The target was a DUF2188 domain-containing protein from Gammaproteobacteria. The site examined lay along one of its helices and extended over a nearby strand and the loop that follows it, a surface mixing charged side chains with small and aliphatic ones. The starting binder was a helical minibinder of 86 residues.

Target sequence: MDNYHITKTDTGWSLKKQGADRASKTASTKKELIALAGDFFNGKTASLKIHREDGTLEEERTYPRAADPSKSKG

Starting binder sequence: SRYLKDLSQDEVYEMIYTLQEIVYEVAGRNPKTSMLLAMIEKAKRKGLTLREFLRIAKKELKKEFGGDEKKYDRLFKKLLKKLESQ

Folding the sequences together gives this model.
């Protein structure tokens, strides 16, 4: 399972695999990049840590969609 | 009632990722951003309100990805309420 981070950059926001030198995706706004992350992780197993502008952790999400039936627990 | 065309770009992408979250919670699937953008652009050309758009989107997403209708109804109702209060 790969670990990814969405973090603020000088020119916008970056989706980057933990330990990588280059971003996998970028966008000018966090909300756009979060939407694109859904596309990027389709069919993949990953953890996504979403950061605030100051670098602190705001939220964590897990992928894949099909492997998480526990979300249906009421 | 607000019109879909009156949403800012930030509001459009917030709606998109919220729609992705809803489909994931209900059906374990993630609709592509490009699919949702295309639906939104088509609805903008038709002059739809947020209420009209969300009604159509709910039907199309349930048809495409499946899932329990009661869960879609509940979550879409919350989304509409949020968007109309802005």
């Amino acid at each position: 399972m790969d670990n990814y981070h969405i973090t603020k950059t000088d020119t916008g926001w970056s989706l980057k695999k933990q330990g990588a030198d280059r971003a996998s995706k970028t966008a000018s706004t966090k909300k756009e990049l979060i939407a694109l992350a859904g596309d990027f992780f389709n069919g993949k197993t990953a953890s996504l840590k979403i950061h605030r502008e100051d670098g602190t952790l705001e939220e964590e999400r897990t992928y894949p969609r099909a492997a998480d039936p526990s979300k249906s627990k009421g | 009632s607000r019109y879909l065309k009156d949403l800012s770009q930030d509001e459009v992408y917030e709606m998109i990722y919220t729609l992705q979250e809803i489909v994931y919670e209900v059906a374990g699937r993630n609709p592509k951003t490009s699919m949702l953008l295309a639906m939104i652009e088509k609805a903008k050309r038709k002059g739809l309100t947020l209420r009209e758009f969300l009604r159509i989107a709910k039907k199309e997403l349930k048809k495409e990805f499946g899932g329990d209708e009661k869960k879609y109804d509940r979550l879409f109702k919350k989304l509409l309420k949020k968007l109309e209060s802005q």

All structures and binding outcomes reported here were predicted by computation, and none was measured. Each trial made one mutation in the incumbent, the best design up to that point. The first incumbent was the starting design, which the prediction could not place reliably on the target.

## Trial 1: L37R

Of the incumbent and the L37R variant, the incumbent was predicted to be the better binder. The mutation replaced a hydrophobic leucine in the binder's second helix with a long, positively charged arginine. Neither design had a dependable pose, so no contact accounted for the difference.

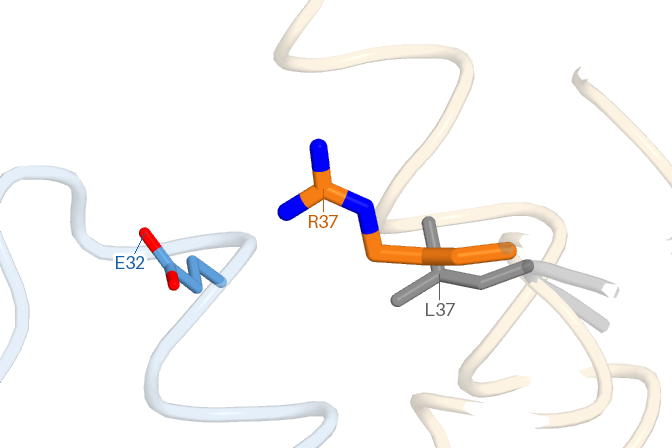
L37R near the target's Glu32, with the old side chain in gray, the new one in orange and target residues in blue. In every panel, a dashed line is a polar contact in that particular model; the text follows the consensus of the predictions, so the two can differ.

## Trial 2: E21R

E21R weakened predicted affinity for the target. It reversed a charge in the binder's first helix, from negative to positive. The binder's placement remained uncertain, and no interaction could be assigned to either side chain.

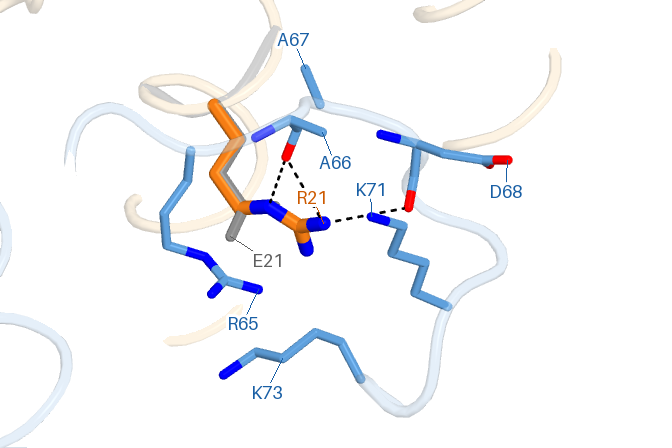
E21R with target residues Arg65 to Asp68, Lys71 and Lys73, the two designs superimposed.

## Trial 3: Y13H

Y13H was a loser for predicted binding. Histidine kept an aromatic ring at this first-helix position, but a smaller and more polar one. A loss of nonpolar surface was a possible cause, although the poses were too uncertain to show it.

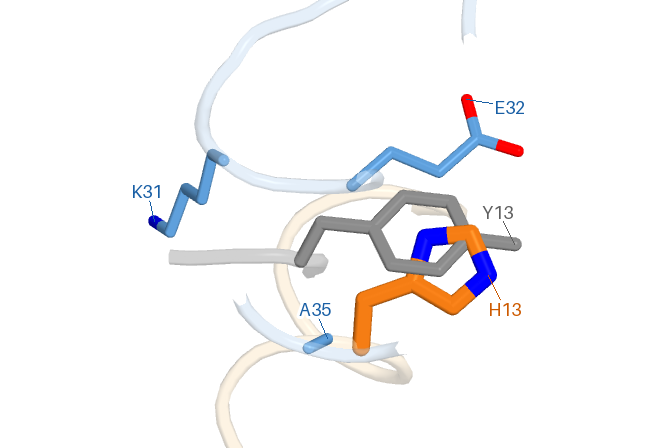
Y13H beside the target's Lys31, Glu32 and Ala35.

## Trial 4: Y17W

Y17W was predicted to disfavor complex formation. One turn further along the first helix, it exchanged tyrosine's phenol for the larger indole of tryptophan. The added aromatic surface produced no well-defined complex, and the reason for the decline was unresolved.

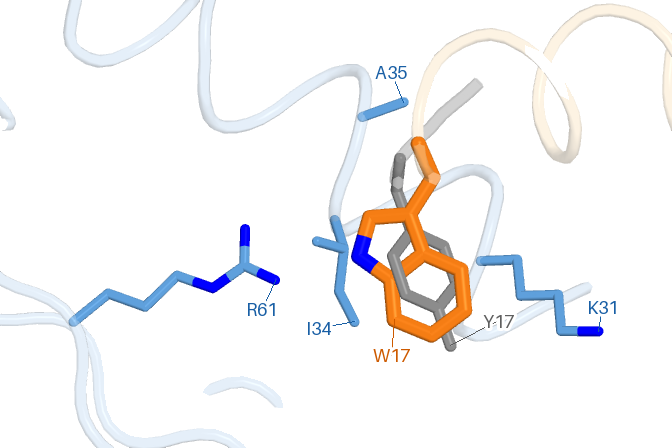
Y17W with the target's Lys31, Ile34, Ala35 and Arg61.

## Trial 5: E14D

Against the incumbent, E14D was expected to lose on binding. Aspartate retained the negative charge but had a shorter reach, and it generally suits a helix less well than glutamate. Either could have mattered in the first helix, but there were no trustworthy contacts to consult.

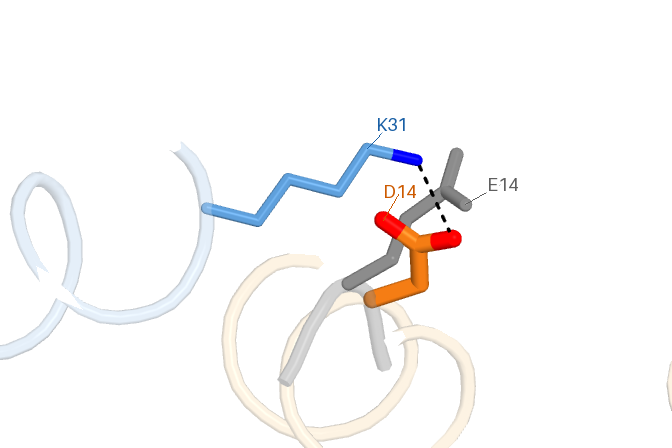
E14D next to the target's Lys31.

## Trial 6: T33W

Between the incumbent and the T33W variant, the prediction favored the incumbent. A small hydroxyl-bearing residue in the second helix gave way to the bulkiest side chain available. Neither version docked convincingly, which left the result without a structural explanation.

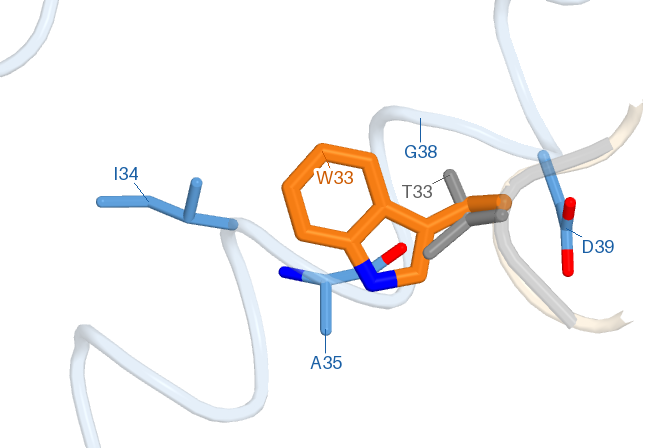
T33W with the target's Ile34, Ala35, Gly38 and Asp39, the two designs superimposed.

## Trial 7: G28R

G28R lowered the computed affinity. The binder's Gly28 lay in the loop between its first two helices, where glycine permits backbone angles that other residues adopt poorly. Arginine may have restricted that loop or brought an unwelcome charge, but the binding mode stayed undefined.

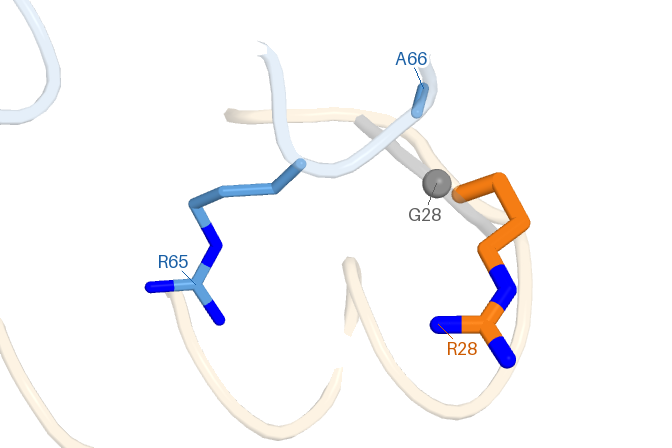
G28R near the target's Arg65 and Ala66.

## Trial 8: Y13V

Y13V counted as a loss for modelled binding. Valine removed the first-helix ring altogether, leaving a short, branched, nonpolar group. No pose could be trusted, but the declines with both histidine and valine suggested that tyrosine's size mattered here.

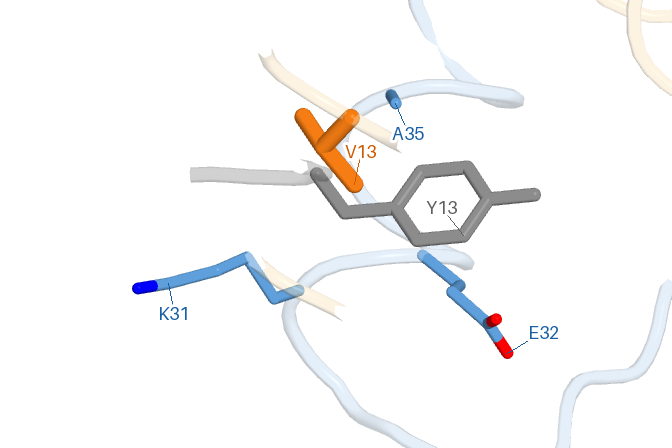
Y13V beside the target's Lys31, Glu32 and Ala35.

## Trial 9: E21Q

E21Q likely disfavored complex formation, according to the prediction. Glutamine preserved the length of the binder's Glu21 while removing its charge. Contacts again gave no guidance, but this result and that of E21R pointed to a role for the negative charge.

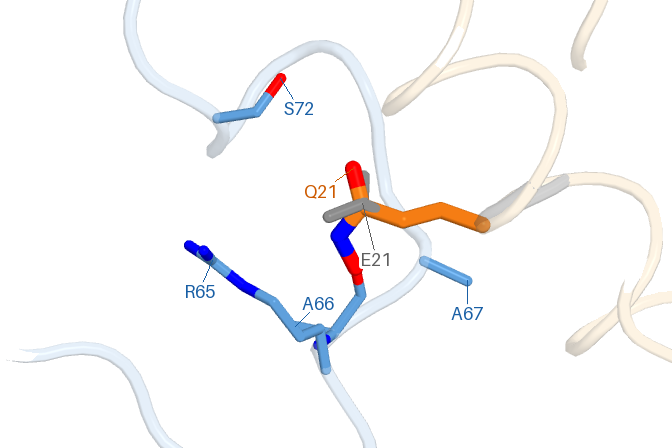
E21Q with the target's Arg65, Ala66, Ala67 and Ser72, the two designs superimposed.

## Trial 10: E21F

E21F lost to the incumbent on predicted binding. It put a hydrophobic ring at the same first-helix position, and the binder still had no settled orientation. Basic, neutral polar and aromatic replacements had all fared worse, consistent with a preference for the carboxylate.

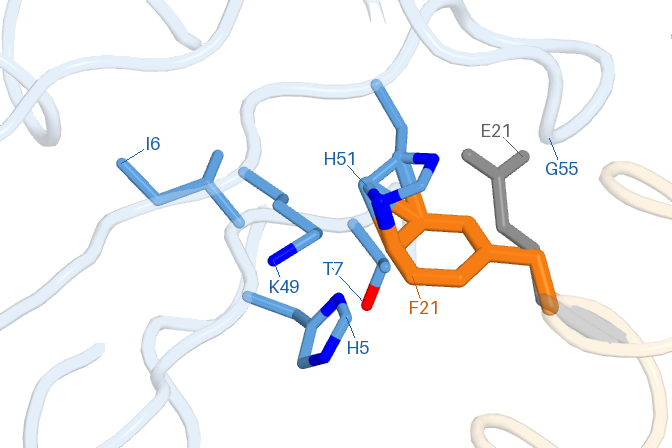
E21F with target residues including His5, Thr7, Lys49 and His51, the two designs superimposed.

## Trial 11: Y24K

Of the incumbent and the Y24K variant, the stronger predicted binder was the incumbent. The mutation traded an aromatic ring late in the first helix for a flexible, positively charged chain. With both complexes poorly defined, the cause could not be traced, and the starting design stood unchanged.

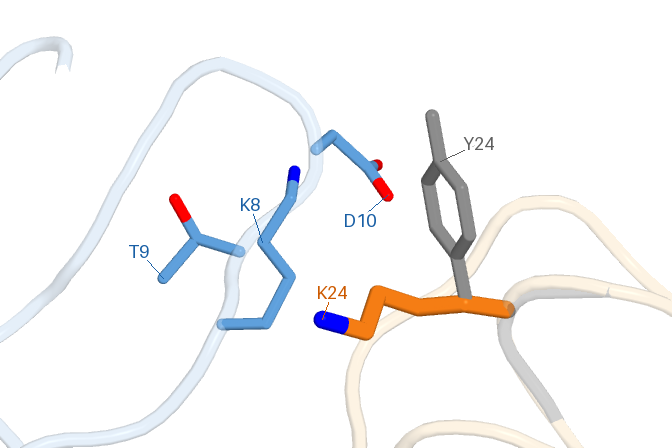
Y24K with the target's Lys8, Thr9 and Asp10, the two designs superimposed.

## Trial 12: D10S

D10S improved predicted affinity, and the variant became the incumbent. The binder, previously without a reliable placement, now had one, in which Ser10 near the start of the first helix only grazed the target's Thr29.

So faint a contact hardly explained the gain. The benefit may instead have come from removing the aspartate, whose charge could have been unfavorable near a target helix carrying the acidic Glu32.

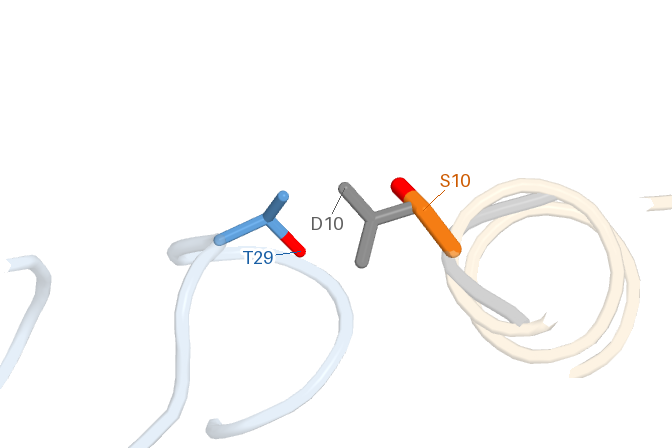
D10S beside the target's Thr29, the two designs superimposed.

## Trial 13: Y24V

Y24V was a heavy loser for predicted binding. In the incumbent, the binder's Tyr24 lay against the target's Arg65, Ala66 and Pro69 and formed a hydrogen bond to the backbone of Ala66. With valine, the binder no longer had a credible pose.

Valine has neither the ring's broad face nor its hydroxyl, so tyrosine probably anchored this end of the first helix to the target's loop. The earlier result with lysine fitted that reading. Tyr24 was retained.

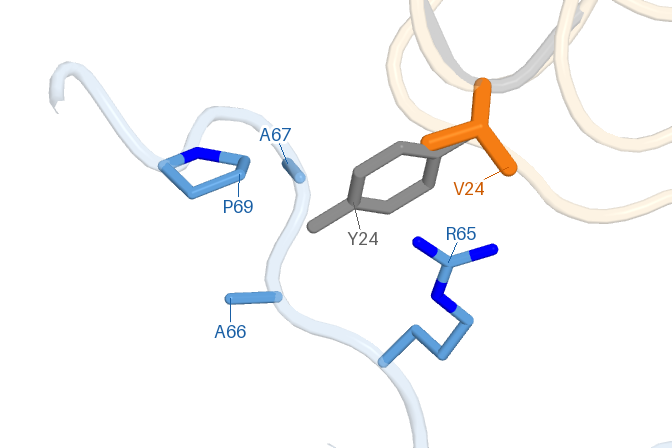
Y24V with the target's Arg65, Ala66, Ala67 and Pro69, the two designs superimposed.

## Trial 14: N30E

N30E was predicted to favor complex formation strongly. The binder's Asn30, in the loop before the second helix, had simply rested against the target's Arg65, whereas Glu30 formed a salt bridge with it. Pairing that positive charge with a carboxylate was the likely source of the gain.

The interface also adjusted elsewhere. The binder's Gln9 gained a hydrogen bond to the target's Glu32, and the binder's Lys32 settled against the target's Gly38 and Asn42, while Tyr24 lost its contact with Pro69. The new incumbent carried D10S and N30E.

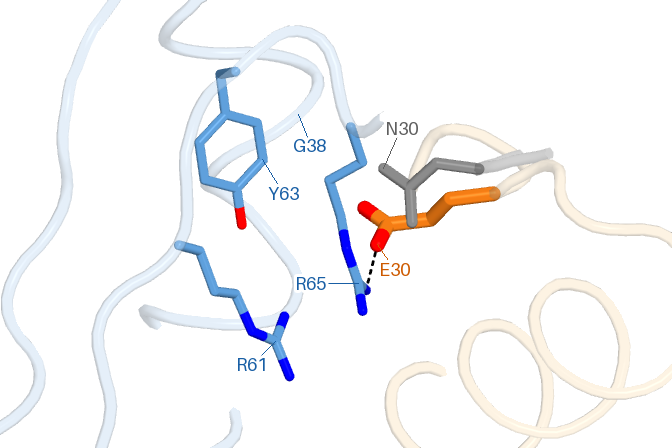
N30E with the target's Gly38, Arg61, Tyr63 and Arg65.

## Trial 15: Q20W

Against the incumbent, Q20W lost on predicted binding by a wide margin. Gln20, in the binder's first helix, had sat against the target's Ala35 and donated a hydrogen bond to its backbone. The tryptophan variant could not be placed with confidence.

An alanine leaves the nearby backbone accessible to a slender amide. The rigid indole was probably too bulky for this close approach and unable to reproduce the hydrogen bond. Gln20 was kept.

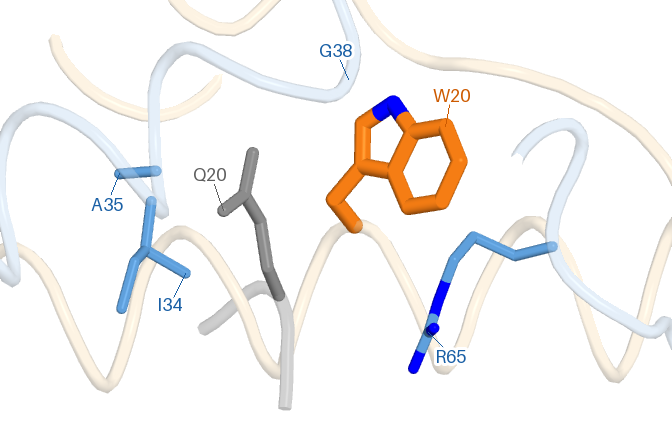
Q20W with the target's Ile34, Ala35, Gly38 and Arg65.

## Trial 16: S34Y

Of the incumbent and the S34Y variant, the variant was predicted to bind better, and it became the incumbent. Ser34, in the binder's second helix, had hydrogen-bonded to the target's Asp39 through both its side chain and its backbone. Tyr34 kept only the backbone bond.

Meanwhile the binder's Glu30 gained a salt bridge with the target's Arg61 and packed against Arg65. Tyrosine's own contacts did not explain the improvement, which may have arisen indirectly from a shift that seated the neighboring loop better.

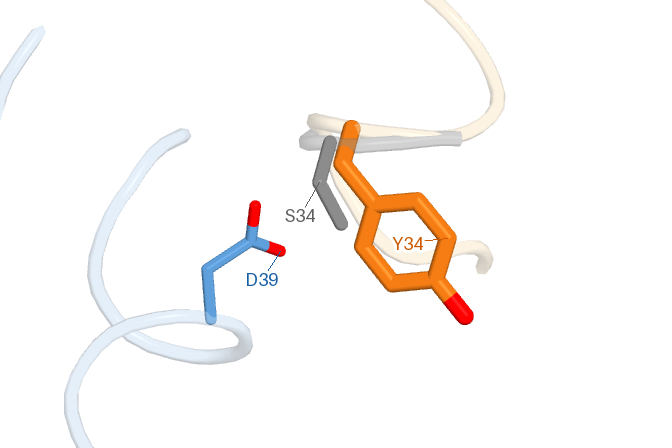
S34Y next to the target's Asp39.

## The resulting design

The best design overall carried D10S, N30E and S34Y. It was predicted to bind far better than the starting design, with a confidently modelled interface.

Final binder sequence: SRYLKDLSQSEVYEMIYTLQEIVYEVAGREPKTYMLLAMIEKAKRKGLTLREFLRIAKKELKKEFGGDEKKYDRLFKKLLKKLESQ

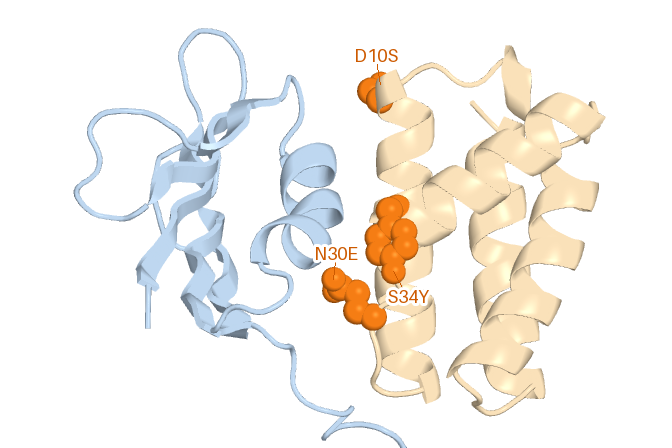
The final complex, with the target in pale blue, the binder in pale orange and the side chains that differ from the start as orange spheres.

## What the predictions favored

The predictions favored acidic side chains facing the target's Arg61 and Arg65. In the final model, the binder's Glu21 and Glu30 each formed salt bridges with both arginines, which offered a plausible reason why every replacement of Glu21 had fared worse. Beside them, Tyr24 packed against Arg65 and hydrogen-bonded to the backbone of Ala66, while the binder's Gly28 made a backbone-to-backbone hydrogen bond with the target's Asp68.

Along the target's helix, the favored design combined tyrosine packing with compact polar groups. The binder's Tyr13 covered Glu32 and Leu36, its Tyr17 lay against Lys31 and Ile34, and its Glu14 formed a salt bridge with Lys31. Its Gln9 hydrogen-bonded to Glu32, and its Gln20 and Thr33 to the backbone of Ala35. The target's Asp39 was held by the binder's backbone at positions 33 and 34, where the serine hydroxyl of position 34 was dispensable. The binder's Lys32 lay across Gly38, Asp39 and Asn42, and serine was preferred to aspartate at binder position 10.

The changes to avoid, on these predictions, were tryptophan at binder positions 17, 20 or 33, histidine or valine for Tyr13, lysine or valine for Tyr24, shortening Glu14, removing the charge of Glu21, and arginine at 28 or 37. The evidence was firmest for Q20W and Y24V, because the others were tested before the binder had a reliable pose. The binder's Lys82 remained close to the like-charged Lys31 of the target, a possible repulsion that no trial examined.